Designing an antibody Fv against toxin HicA

The target is the bacterial toxin HicA. The site spans its N-terminal tip, a stretch of helices and loop near its C-terminus, and neighbouring surface residues.

Target sequence: MPRKLPQVSGDELLRALKRLGFVEQRQRGSHVHLKRLSDNRRLTVPIHKGKTIPPGTLRAILRDGELSVEDLIANL

Starting Fv: VH: EVQLQESGPSLVKPSQTLSLTCSVTGDSITSGFWNWIRKFPGNKLEYMGYIDYEGYTRYNPSLESRISITRDTSKNQYYLQLNSVTTEDTATYFCARTGTGLTIDYWGQGTTLTVSS VL: QAVVTQESALTTSPGETVTLTCRSSTGAIKSHDIVNWVQEKPDHLFTGLIGGFLKRIPGVPARFSGSLIGDKAALTITGAQTEDEAIYFCALKGPNAWVFGGGTKLTVL

Predicted starting complex, target first:
Amino acid sequence: MPRKLPQVSGDELLRALKRLGFVEQRQRGSHVHLKRLSDNRRLTVPIHKGKTIPPGTLRAILRDGELSVEDLIANL
Amino acid sequence: EVQLQESGPSLVKPSQTLSLTCSVTGDSITSGFWNWIRKFPGNKLEYMGYIDYEGYTRYNPSLESRISITRDTSKNQYYLQLNSVTTEDTATYFCARTGTGLTIDYWGQGTTLTVSS
Amino acid sequence: QAVVTQESALTTSPGETVTLTCRSSTGAIKSHDIVNWVQEKPDHLFTGLIGGFLKRIPGVPARFSGSLIGDKAALTITGAQTEDEAIYFCALKGPNAWVFGGGTKLTVL
């Protein structure tokens, strides 16, 4: 399977992360903090209306969440 | 169909380094998570660690001082090294994939390794 | 680290419904927890059955289902068959590693 990273907004990423077991804890300014309670993975997602998440930031979020690109795509 | 096959020596002496290869067909190791799991005599399973689709690793803390997982994407293989083995490392070693949904879905057939002088 | 506990052995008969359980020392297993179930048949033949979010892995017979019962994760075989005689492990995703239970030997007589 190609590992091409999709272009997604912060809101799209949040929805996918919630489907993948993350629970929103709080929001501070433009940043939403999430945690997956099963393994205590903590993620922070920047939300900027109308903007996609930079590729490097998206890769770091997926890595910290132990999620594949395919996991993200399947939950968009 | 994804298939995983372990290979390596069946006997290693104490204090040596155990080295195993997992050969993968039917999918690329540049997608998903690629695990090593071992089964001790008496049916106890221990998760050892993974290498992910970008080459980043995560190890069980109980093994972190001795374990190394690496890969060769051109051969579609990933590898286990375990240093300073003792007889307590005698086990059957499995490679396994974690696919989407945090699901361990494909397992190799296992290779039994004995640590003995 | 969590200790994951399973029944050591269970016996059932063909056509009956049997439920295996999986319990964590750290507390109740909840819907947001990641639980897998795997089957081991003779000669180290491991096959995944139930993946994360209680979803049956594609290709696994429909008689296998995952659920939560009280504080435990459960694997139910509805209409057990003789080929279901095997050892069943649950695995919980922990912060640093998967944690496997001790396995349940299921006998089908």

All structures and binding effects described here are computed, and none is measured. Numbering runs sequentially along each chain. Binder residues are marked heavy or light, and unmarked residues belong to HicA. Each step builds on the current lead, initially the starting Fv.

Problem 1. Heavy Y56 rests against R63, and light H32 against L37. What does heavy Y56→P + light H32→Y do?

Solution. Predicted affinity decreases sharply, and the lead stands. No reliable bound structure emerges. Proline may distort heavy CDR-H2 while removing an aromatic contact, but this step cannot separate the two mutations.

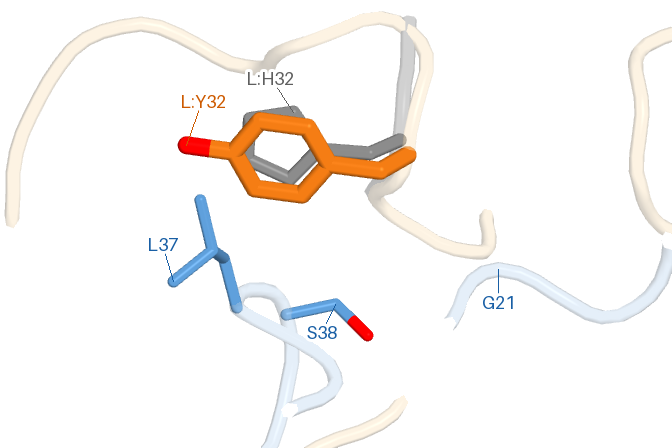
Light H32→Y overlaid on the earlier pose near G21, L37 and S38, with the old side chain gray, the new orange and target residues blue. These views use one predicted model apiece and draw its polar contacts as dashes; the text goes by what most predictions agree on, which may be fewer bonds.

Problem 2. Heavy S31, in CDR-H1, only grazes E70. How does heavy S31→R fare?

Solution. Predicted affinity increases, making this the current lead. The arginine lies against E70. Its reach and positive charge probably suit that acidic residue enough to offset the nearby positive R3.

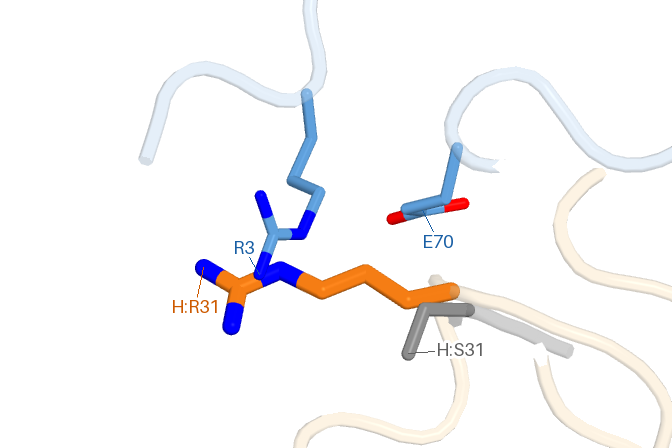
Heavy S31→R with R3 and E70.

Problem 3. In CDR-H2, heavy Y50 hydrogen-bonds to E66, while heavy D52 brushes R63. What follows from heavy Y50→H + heavy D52→W?

Solution. Predicted affinity is about unchanged, so neither is kept. Histidine retains the E66 bond, and tryptophan contacts R63 and E66 and bonds to the L67 backbone. Heavy Y53, however, trades its hold on L67 and S68 for L5 and R59, so gains and losses may cancel.

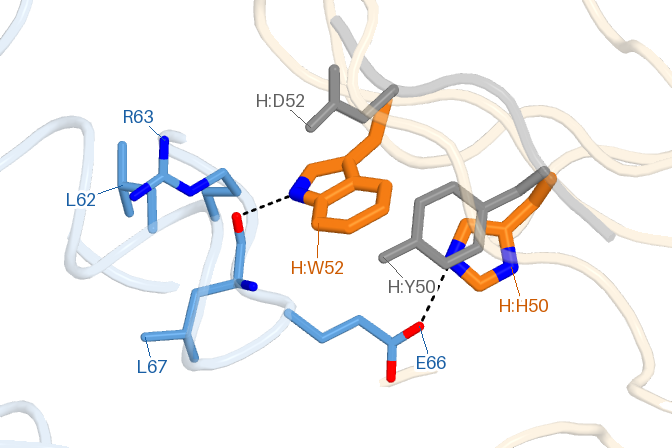
Heavy Y50→H + heavy D52→W with L62, R63, E66 and L67.

Problem 4. Heavy R31 contacts E70, and heavy Y53 lies along L67, S68 and V69, hydrogen-bonding to the L67 backbone. What about heavy R31→G + heavy Y53→R?

Solution. A large decrease in predicted affinity rules the pair out. Glycine merely grazes P2, and the new arginine keeps only the V69 contact. Losses at either position could be responsible.

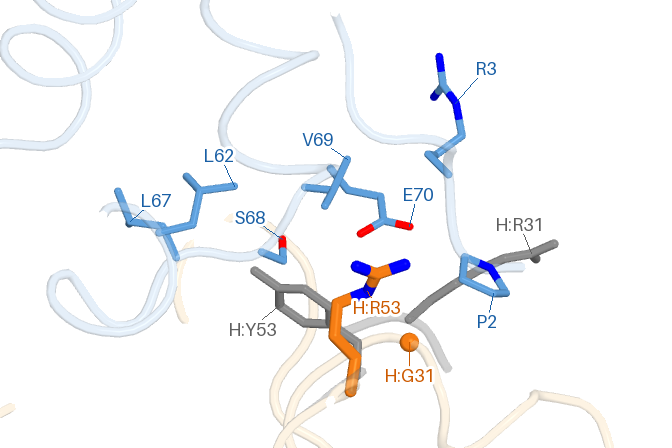
Heavy R31→G + heavy Y53→R with P2, L67, S68, V69 and E70.

Problem 5. Heavy R58, in CDR-H2, forms a salt bridge with E66, and the backbone of heavy G101, in CDR-H3, bonds to D71. What does heavy R58→N + heavy G101→Q do?

Solution. Predicted affinity decreases steeply, and both are dropped. The complex cannot be modelled with confidence. Neutral asparagine cannot form the salt bridge, a plausible cause, though glutamine may contribute.

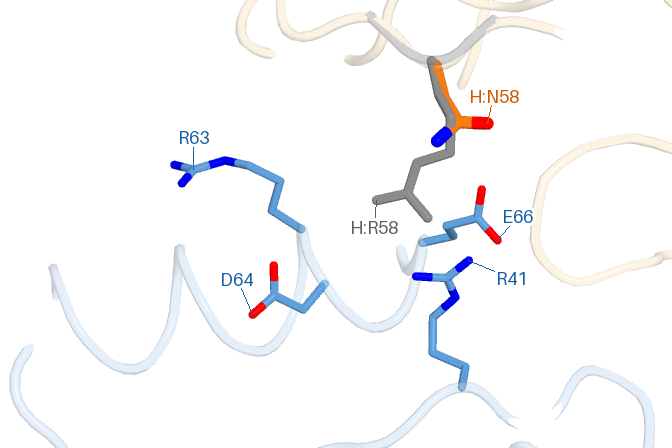
Heavy R58→N overlaid on the earlier pose near R41, R63, D64 and E66.

Problem 6. In CDR-L1, light H32 touches L37 and S38, and light D33 touches S38. How does light H32→Y + light D33→N compare with the current lead?

Solution. Predicted affinity holds roughly level, and the lead stays. Tyrosine makes the same contacts as histidine, while asparagine only skims S38. This patch appears to tolerate conservative changes.

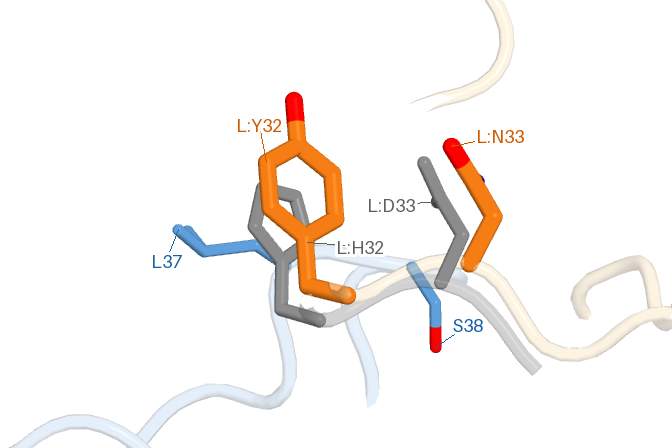
Light H32→Y + light D33→N with L37 and S38.

Problem 7. Heavy Y53 bonds to the L67 backbone and covers L67 through V69. What happens with heavy Y53→R alone?

Solution. Predicted affinity decreases greatly, so tyrosine stays. No dependable pose is found. A flexible, charged side chain probably replaces the ring's packing and hydrogen bond poorly, which could also account for step 4.

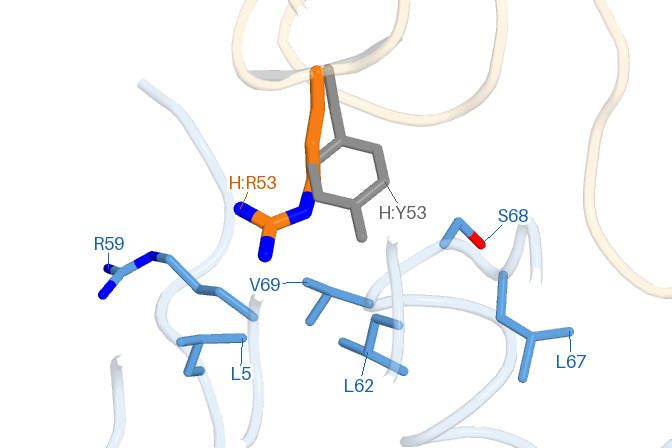
Heavy Y53→R with L5, R59, L62, L67, S68 and V69.

Problem 8. Heavy Y56 meets R63, and light H32 meets L37 and S38. What is the effect of heavy Y56→Q + light H32→Q?

Solution. The pair is discarded after a large decrease in predicted affinity, with no trustworthy structure to inspect. Steps 1 and 8 both remove heavy Y56, suggesting that its ring against R63 matters, although neither isolates it.

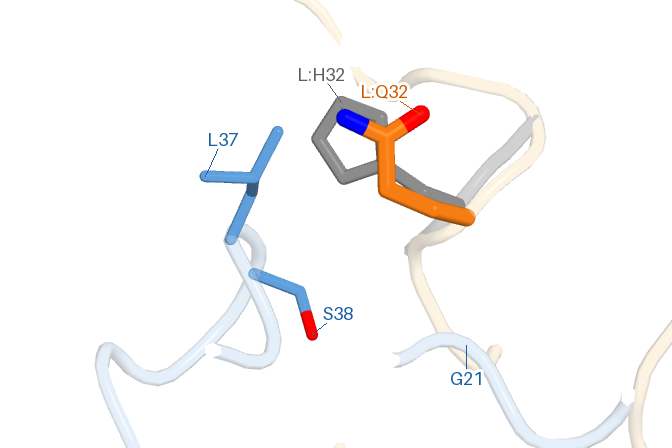
Light H32→Q overlaid on the earlier pose near G21, L37 and S38.

Problem 9. Heavy R58 pairs with E66 but also sits near the like-charged R41. What does heavy R58→T do?

Solution. Predicted affinity decreases sharply, and arginine remains. The binder's placement becomes uncertain. The salt bridge to E66 seems to be worth more than any repulsion from R41 costs, consistent with step 5.

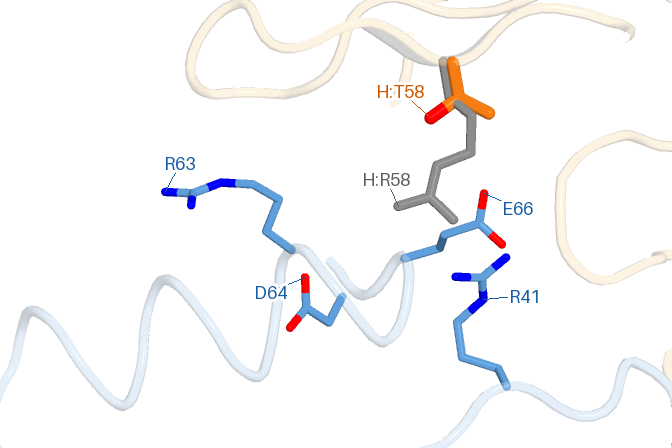
Heavy R58→T overlaid on the earlier pose near R41, R63, D64 and E66.

Problem 10. Heavy F33, in CDR-H1, lies across E66, L67 and S68. How does heavy F33→V fare?

Solution. There is a steep decrease in predicted affinity, so the lead is unchanged. No convincing complex results. Valine is hydrophobic too, but probably too small to cover this loop as the ring does.

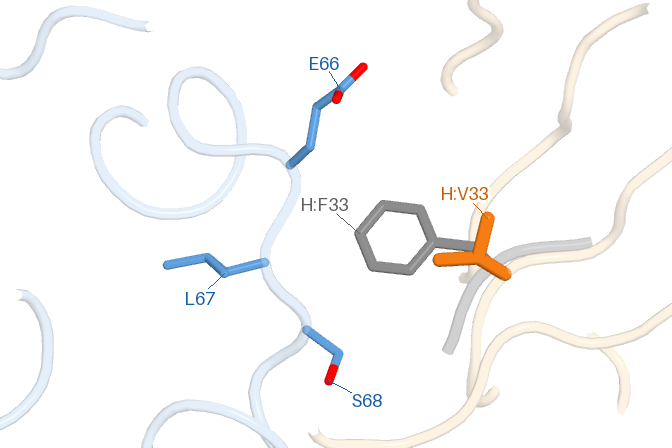
Heavy F33→V with E66, L67 and S68.

Problem 11. Heavy G101 hydrogen-bonds to D71 through its backbone. What follows from heavy G101→V?

Solution. Predicted affinity hardly moves, and glycine is retained. Valine keeps the D71 bond, presumably because that bond needs no particular side chain. This tolerance also points toward heavy R58 as the main loss in step 5.

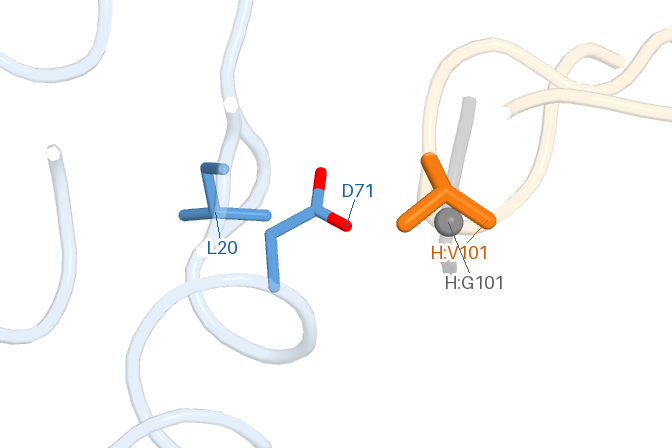
Heavy G101→V with L20 and D71.

Problem 12. Heavy T98, in CDR-H3, has no consistent target contact, while light H32 touches L37 and S38. What does heavy T98→R + light H32→Y do?

Solution. Predicted affinity increases, and both mutations enter the current lead. Arginine forms a salt bridge with D71 and a hydrogen bond to the E66 backbone, while tyrosine keeps the existing contacts. The new bonds offer a plausible explanation, given the level result in step 6, but neither mutation is tested alone.

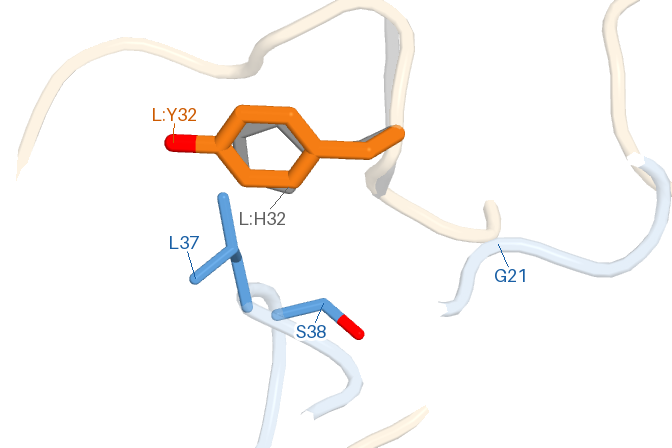
Light H32→Y with G21, L37 and S38.

Problem 13. In CDR-H3, heavy L102 lightly brushes L20, E66 and D71, and heavy T103 makes no lasting contact. What about heavy L102→F + heavy T103→A?

Solution. An increase in predicted affinity makes this the current lead. Phenylalanine settles against L67, while alanine has no stable partner on the target. Better hydrophobic packing may explain the gain, though alanine could also affect the loop's shape.

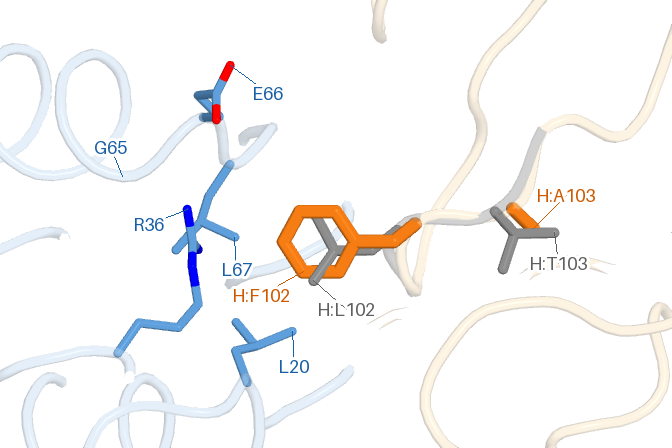
Heavy L102→F + heavy T103→A with L20, R36, G65, E66 and L67.

Problem 14. Heavy Y50 presses against E66 and hydrogen-bonds to it. What does heavy Y50→H do by itself?

Solution. Predicted affinity decreases, so tyrosine is kept. The shorter histidine scarcely reaches E66. It holds the bond in step 3, perhaps because heavy W52 or other differences in that design change its surroundings.

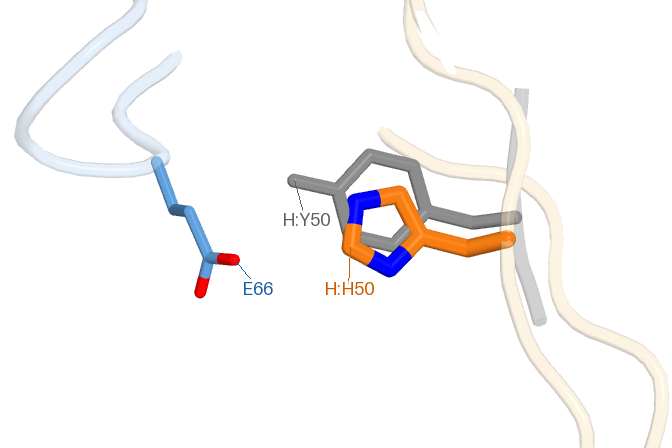
Heavy Y50→H with E66.

Problem 15. Heavy T30, in CDR-H1, bonds to the M1 backbone and touches P2, while heavy Y56 rests on R63. How does heavy T30→F + heavy Y56→D fare?

Solution. Predicted affinity decreases, and neither is carried forward. Aspartate gains a salt bridge with R63, and phenylalanine contacts M1 and P2, but heavy positions 28, 30 and 31 lose their hydrogen bonds to M1. Losing those bonds, the tyrosine ring, or both apparently outweighs the new charge pair.

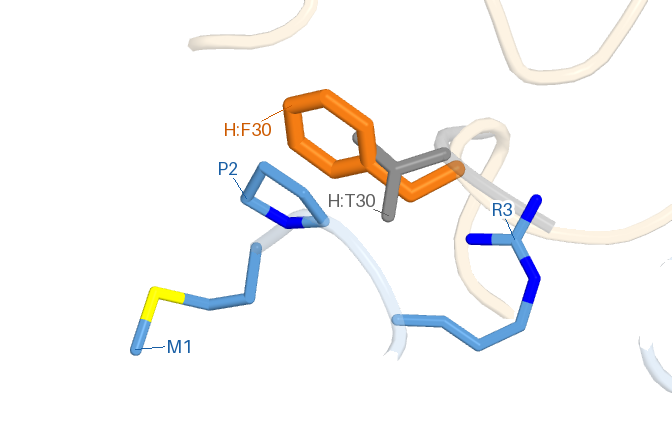
Heavy T30→F with M1, P2 and R3.

The best design is the lead from step 13, carrying heavy S31→R + heavy T98→R + heavy L102→F + heavy T103→A + light H32→Y. Its predicted affinity is far above that of the starting Fv, and its interface is modelled with confidence.

Final Fv: VH: EVQLQESGPSLVKPSQTLSLTCSVTGDSITRGFWNWIRKFPGNKLEYMGYIDYEGYTRYNPSLESRISITRDTSKNQYYLQLNSVTTEDTATYFCARRGTGFAIDYWGQGTTLTVSS VL: QAVVTQESALTTSPGETVTLTCRSSTGAIKSYDIVNWVQEKPDHLFTGLIGGFLKRIPGVPARFSGSLIGDKAALTITGAQTEDEAIYFCALKGPNAWVFGGGTKLTVL

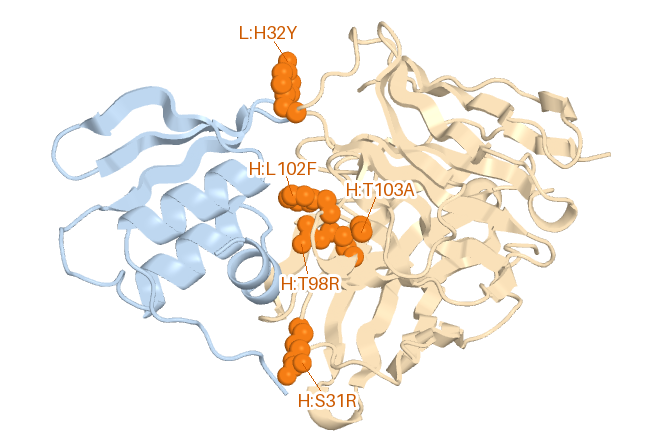
The final complex, with HicA pale blue, the binder pale orange and side chains that differ from the start as orange spheres.

The predictions favor a binder that surrounds the target's E66–S68 loop with aromatic side chains and meets the nearby acids with positive ones. Single mutations give the clearest support for phenylalanine at heavy 33, hydrogen-bonding tyrosines at heavy 50 and 53, and arginines at heavy 58 facing E66 and heavy 31 facing E70. Paired mutations suggest, less firmly, arginine at heavy 98 for D71, phenylalanine at heavy 102 for L67, tyrosine at heavy 56 for R63, and a small hydrogen-bonding residue at heavy 30 for M1.

Heavy 101 and light 32 and 33 appear to allow some variation. The predictions argue against shrinking the central aromatics, exchanging their rings for charges, or removing the salt bridge between heavy R58 and E66.